Biochemist: The target is histone H1 from Myxococcota: METNTNTENHTESTSANPPRYAELQALVASMAADFQKFYQDGNKAAGTRVRNAMQELKTLAQTIRTEVQAIKNGGAGGESGESDSEAS

The starting design is a 70-residue minibinder: SLRAKTLAEIRRDRRIARTNRRYLRVLMDMARELISHGGPGAATVLSFLQTYERMVVRFMRVLDAQEAAQ

Computed backbone of the complex, before any changes:
């Protein structure tokens, strides 16, 4: 049995979701209740949480996009040296 | 049974819904791109986003009906 919660260097699966995709899935899934509360039930506080979560989701997705583009370009070294254009 | 919205509430909620739909469509495009690069979790994300967009569209249709009834 694994004894400690080591988060640094454990490989449970080599073909599983990267941590950022798992984080993205969790964030999107967590929005479901608040979407229902706002768009079906009219709960205004839930509407605010949905908006905030969507901004977080956009930021996380952009980070993943940048990482994917870096891999396609042969591993660009600069973290944000690519143009701020998303069309490329 | 919910209370009928005022015209000001309808306008505000429509504005919020339009903004959220725009964000959802951008996120869906990003998810499709991630899927094309072999991101297995991205397909699940896309499915959630599509469901959310359908909810937003339905919500806007309800607002239109409520406005027409006033």
């Amino acid at each position: 049995m694994e004894t400690n919660t080591n988060t640094e260097n454990h490989t449970e699966s080599t073909s599983a979701n990267p941590p950022r995709y798992a984080e993205l899935q969790a964030l999107v899934a967590s929005m479901a209740a608040d979407f229902q509360k706002f768009y079906q039930d009219g709960n205004k506080a839930a509407g605010t949480r949905v908006r905030n979560a969507m901004q977080e989701l956009k930021t996380l997705a952009q980070t993943i996009r940048t990482e994917v583009q870096a891999i396609k370009n042969g591993g660009a070294g600069g973290e944000s040296g690519e143009s701020d254009s998303e069309a490329s | 049974s919910l209370r009928a919205k005022t015209l000001a509430e309808i306008r505000r909620d429509r504005r919020i819904a339009r903004t959220n739909r725009r964000y959802l469509r951008v996120l869906m495009d990003m998810a499709r791109e991630l899927i094309s690069h072999g991101g297995p979790g991205a397909a699940t994300v896309l499915s959630f986003l599509q469901t959310y967009e359908r909810m937003v569209v339905r919500f806007m249709r309800v607002l239109d009906a409520q406005e027409a009834a006033q």

How does it sit on the target?

Structural biologist: Every structure here, and every judgment about binding, is computed rather than measured. The binder lays two helices against a helical surface. In helix 1, L24, L27, M30 and L34 follow the target from M54 to V68, while binder N20 hydrogen-bonds to target Y39. In helix 2, V45, F48, Y52, M55 and F59 cover the target from L24 to Q40.

Biochemist: What does Y52M do in the binder's helix 2?

Structural biologist: Predicted binding is about unchanged, so the start remains the running best. The tyrosine lies against target V28, M31, A32 and F35 and hydrogen-bonds to the backbone of V28 and A32. Methionine loses those bonds but keeps the same neighbors, suggesting that covering this hydrophobic patch matters more than the hydroxyl.

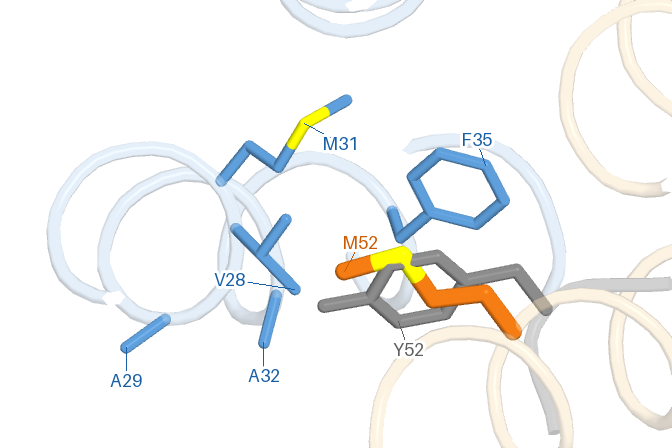
Y52M beside target V28, M31, A32 and F35, with the old side chain gray, the new one orange and target residues blue. In every panel, a dashed line is a polar contact in that particular model; the text follows the consensus of the predictions, so the two can differ.

Biochemist: And L34I+G39P+L49K, spanning both helices and the loop between them?

Structural biologist: That candidate is a poorer predicted binder and is set aside. Binder L34 had rested against target Y21, I64 and V68, while G39 and L49 only grazed the target. The variant cannot be placed reliably, so its contacts are unknown and no single mutation can be blamed.

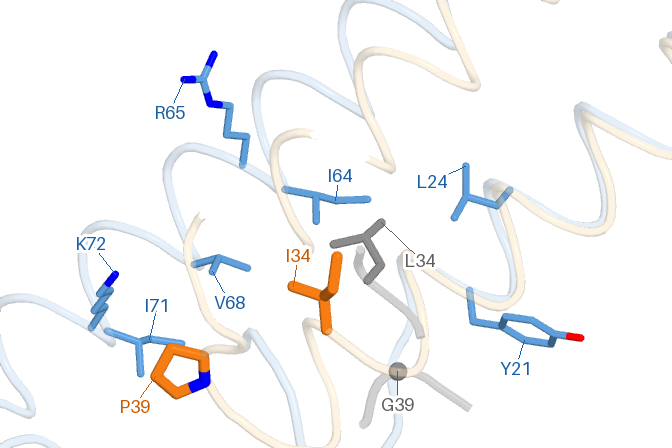
L34I and G39P with target Y21, I64 and V68.

Biochemist: How about Y23N+V45I, one in each helix?

Structural biologist: The predicted effect is neutral, and neither is kept. Asparagine still meets target M54, as the tyrosine did, so the ring may be dispensable. Isoleucine at 45 retains the valine's contact with target L24 but loses Q25.

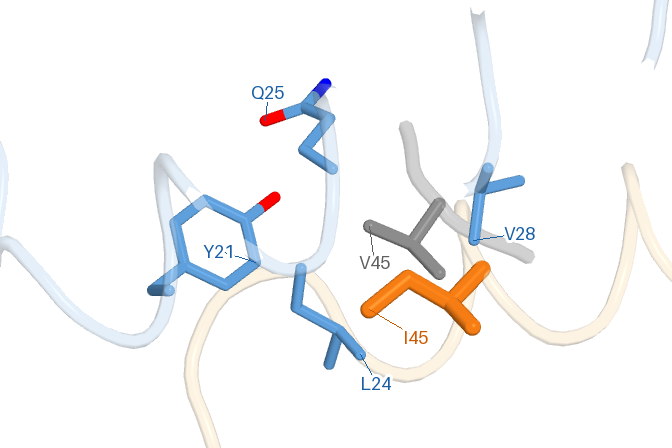
V45I among target Y21, L24, Q25 and V28.

Biochemist: What comes of T44H+V45L, early in helix 2?

Structural biologist: Predicted binding stays about level, so the running best stands. Histidine only brushes target Q25, where threonine made fuller contact, and leucine trades target L24 and Q25 for Y21 and V28. The backbone of binder G41 and A42 gains hydrogen bonds to target Y21, but helix 1 loses some packing, which may offset them.

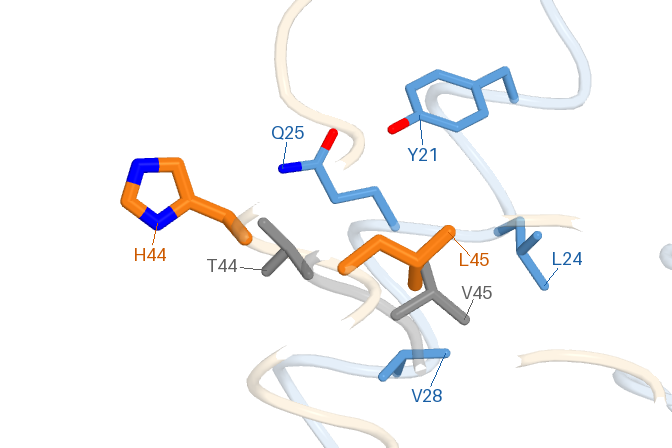
T44H and V45L near target Y21, L24, Q25 and V28.

Biochemist: What about L27F+L49H?

Structural biologist: The pair is computed to be unfavorable and is dropped. L27, midway along helix 1, had touched target L57 and K58, and L49 in helix 2 lay at the edge of that same L57. A bulky ring or a polar group might fit poorly there, but the variant has no dependable modelled position to tell us.

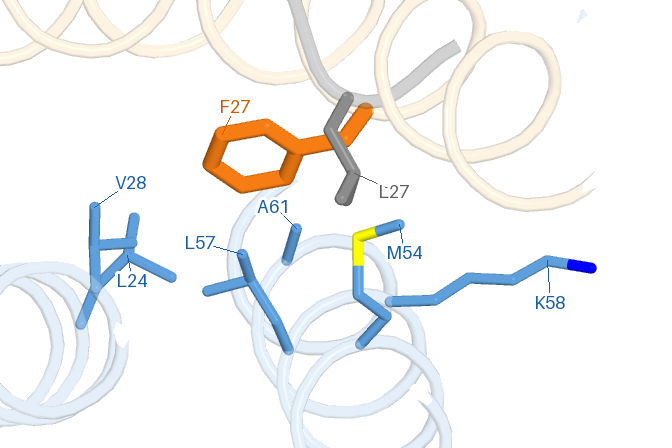
L27F, laid onto the earlier design's pose, with target M54, L57, K58 and A61.

Biochemist: And V62R, toward the end of helix 2?

Structural biologist: Predicted binding is improved, making this the running best. Valine had no consistent contact with the target, whereas arginine hydrogen-bonds to the backbone of target Y39. Its length and hydrogen-bond donors plausibly let it reach a carbonyl that valine cannot use.

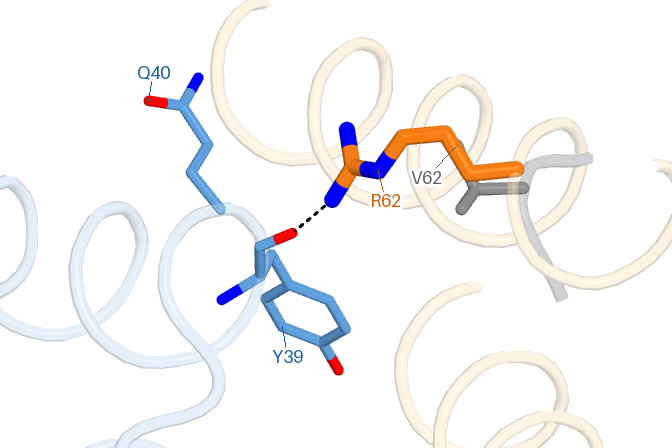
V62R with target Y39 and Q40.

Biochemist: How does G41S+F48Q+Y52I compare with that?

Structural biologist: It is predicted to weaken binding, so it goes no further. Serine in the loop only skims the target, and glutamine in helix 2 keeps the phenylalanine's contacts with target V28 and A29. Isoleucine at 52 holds target A32 and F35 but loses V28, M31 and the backbone hydrogen bonds. Thinner hydrophobic coverage is a possible cause, though the mutations aren't separated.

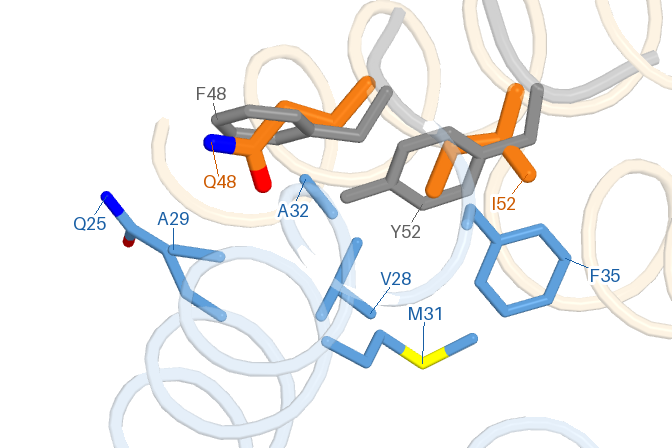
Y52I and F48Q with target V28, A29, M31, A32 and F35.

Biochemist: What happens with A42L, at the start of helix 2?

Structural biologist: There is little predicted change, and alanine stays. Leucine settles against target Y21, which alanine scarcely reached. Elsewhere some contacts appear and others vanish, perhaps cancelling out.

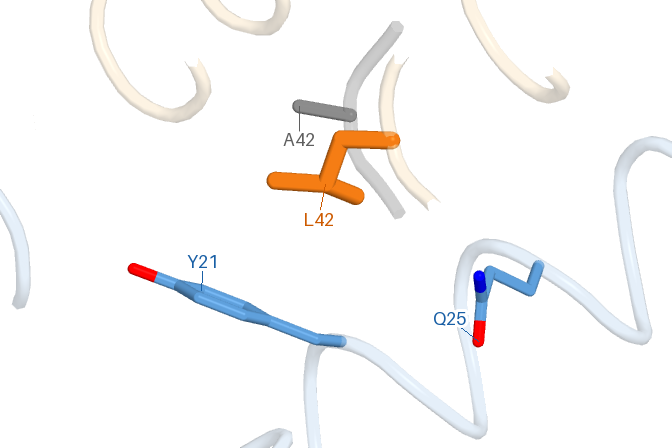
A42L beside target Y21 and Q25.

Biochemist: And M30L+H37M+F59Y?

Structural biologist: The predicted effect is positive, and all three join R62 in the running best. In helix 1, leucine at 30 keeps target A61 and exchanges Q62 for I64 and R65. Methionine at 37 keeps target V68 and exchanges K72 for I71, while binder E33 gains a salt bridge to that K72. In helix 2, tyrosine meets target Y39 as phenylalanine did. The more hydrophobic partners of helix 1 may explain the gain, but the credit belongs to the set.

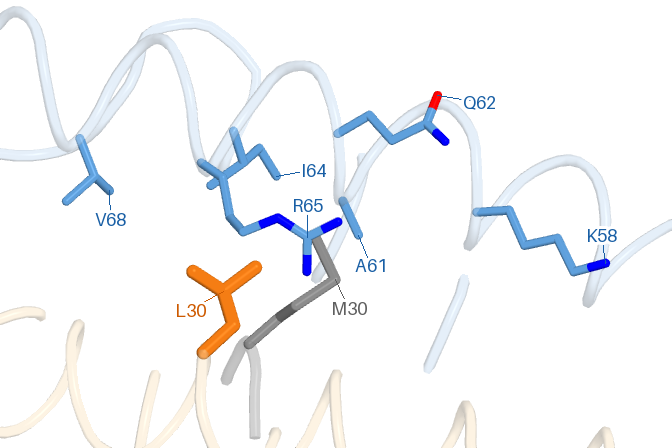
M30L with target A61, Q62, I64 and R65.

Biochemist: What does N20W+V45Y give?

Structural biologist: Predicted binding is sharply reduced, and both are discarded. Tryptophan in helix 1 lies against target R51 and M54 but gives up the asparagine's hydrogen bond to target Y39. In helix 2, valine was touching target Y21, Q25 and V28, whereas tyrosine touches L24 and V28. The lost bond or the added bulk at either site could be responsible.

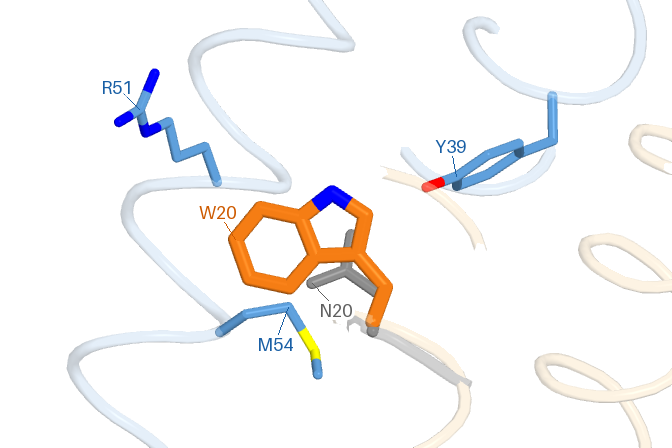
N20W with target Y39, R51 and M54.

Biochemist: How about G39V, in the binder's loop?

Structural biologist: This mutation is computed to be favorable and enters the running best. Glycine made only glancing contact with target N17, while valine rests against target Y21. The likely benefit is a nonpolar side chain covering part of that aromatic ring.

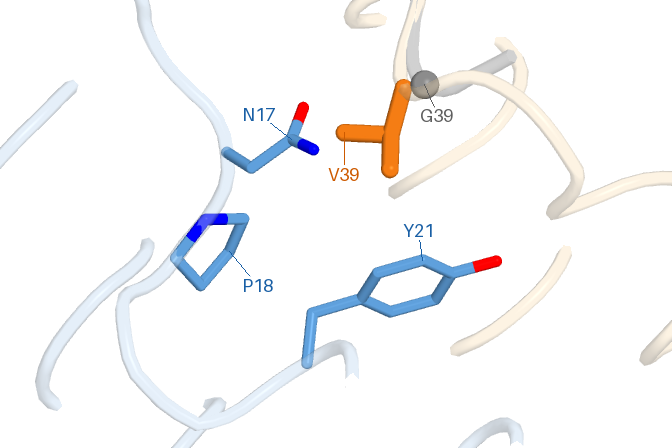
G39V near target N17, P18 and Y21.

Biochemist: And Y59H, in helix 2?

Structural biologist: Predicted binding is essentially unchanged, so tyrosine stays. Histidine keeps the contact with target Y39, which suggests that a smaller flat ring can do the same job.

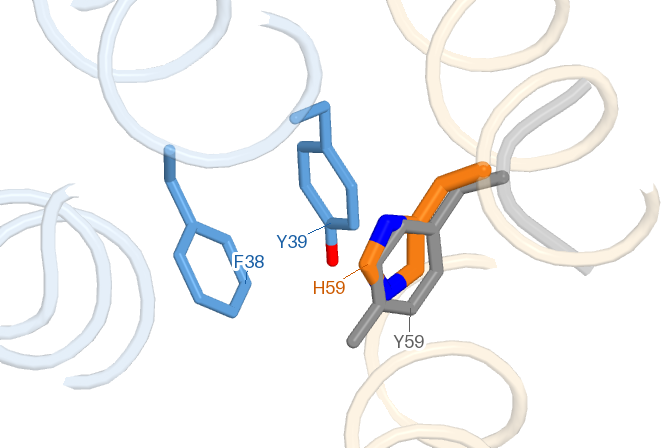
Y59H beside target F38 and Y39.

Biochemist: What about Y52L, in the middle of that helix?

Structural biologist: Its predicted effect is negative, and tyrosine is retained. Leucine reaches target A32 and F35 but loses V28, M31 and the backbone hydrogen bonds, just as isoleucine did. Methionine, in an earlier design, also lacked the bonds, yet spanned the whole patch at no clear predicted cost. I infer that reach is what this position needs.

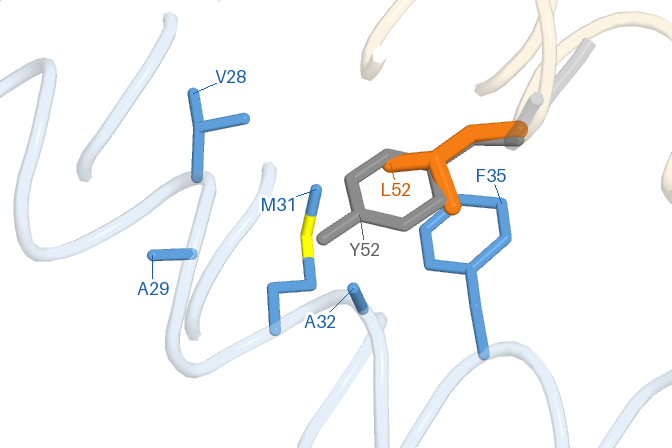
Y52L with target V28, M31, A32 and F35.

Biochemist: How does L24Q fare in the binder's helix 1?

Structural biologist: It is computed to be about neutral and isn't carried forward. Leucine sits against target F35 and M54, which glutamine hardly reaches. Binder I16 and N20 pick up contacts with target R51 and M54, respectively, possibly compensating.

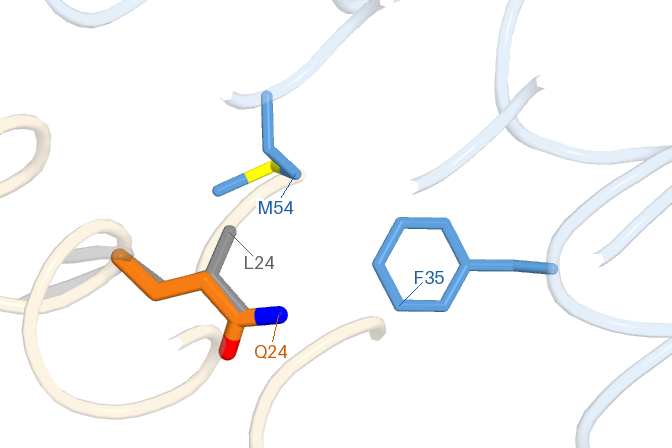
Binder mutation L24Q with target F35 and M54.

Biochemist: And Y59I, in helix 2?

Structural biologist: That is a far poorer predicted binder, so tyrosine stays again. Isoleucine still touches target Y39, and although binder L24 loses target F35, that also happened with histidine. The contacts therefore don't explain the drop. One inference is that a flat ring suits this site much better than a beta-branched side chain.

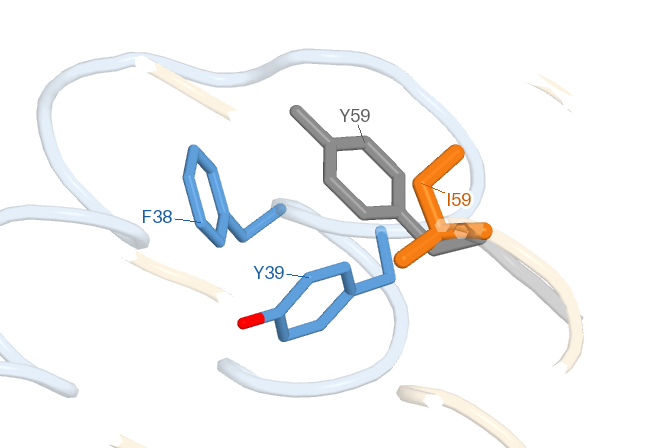
Y59I beside target F38 and Y39.

Biochemist: What does L27A+E33L do in helix 1?

Structural biologist: The pair is predicted to strengthen binding and becomes the running best. Alanine keeps the leucine's contact with target L57 with less bulk. Leucine at 33 replaces the salt bridge to target K72 with hydrophobic contact at V68. Binder I16, N20 and Y23 also gain contacts with target R51, M54 and Q55, so the helix may seat better, though neither mutation is tested alone.

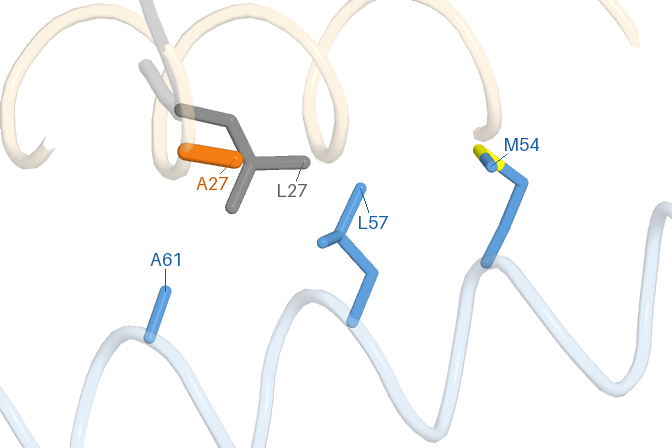
L27A with target M54, L57 and A61.

Biochemist: Which candidate is best overall?

Structural biologist: The one carrying L27A+M30L+E33L+H37M+G39V+F59Y+V62R. It is a far better predicted binder than the start, with a confidently modelled interface.

Its sequence is: SLRAKTLAEIRRDRRIARTNRRYLRVAMDLARLLISMGVPGAATVLSFLQTYERMVVRYMRRLDAQEAAQ

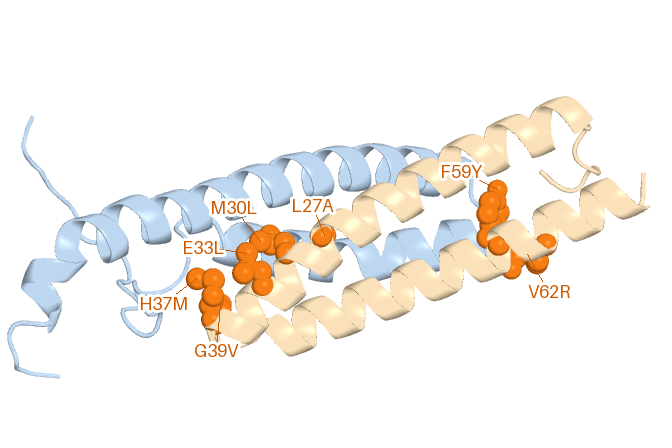
The final complex, with the target pale blue, the binder pale orange and side chains that differ from the start as orange spheres.

Biochemist: So what does this target want from a binder?

Structural biologist: The predictions favor a largely hydrophobic face with polar anchors at target Y39. On helix 2, they favor a far-reaching side chain at 52, tyrosine or methionine, spanning target V28, M31, A32 and F35. They also favor an aromatic ring at 59 against target Y39, and arginine at 62 to reach its backbone. In the loop, valine at 39 is preferred to glycine for covering target Y21.

On helix 1, the favored pattern is asparagine at 20 bonding to target Y39, alanine at 27, and nonpolar side chains at 30, 33 and 37 along target A61 to V68, though that evidence comes from combined mutations.

The predictions argue against leucine at 52 and especially isoleucine at 59. Large aromatics at 20, 27 and 45, and polar or charged residues at 49, also deserve caution, although each appeared only alongside other mutations.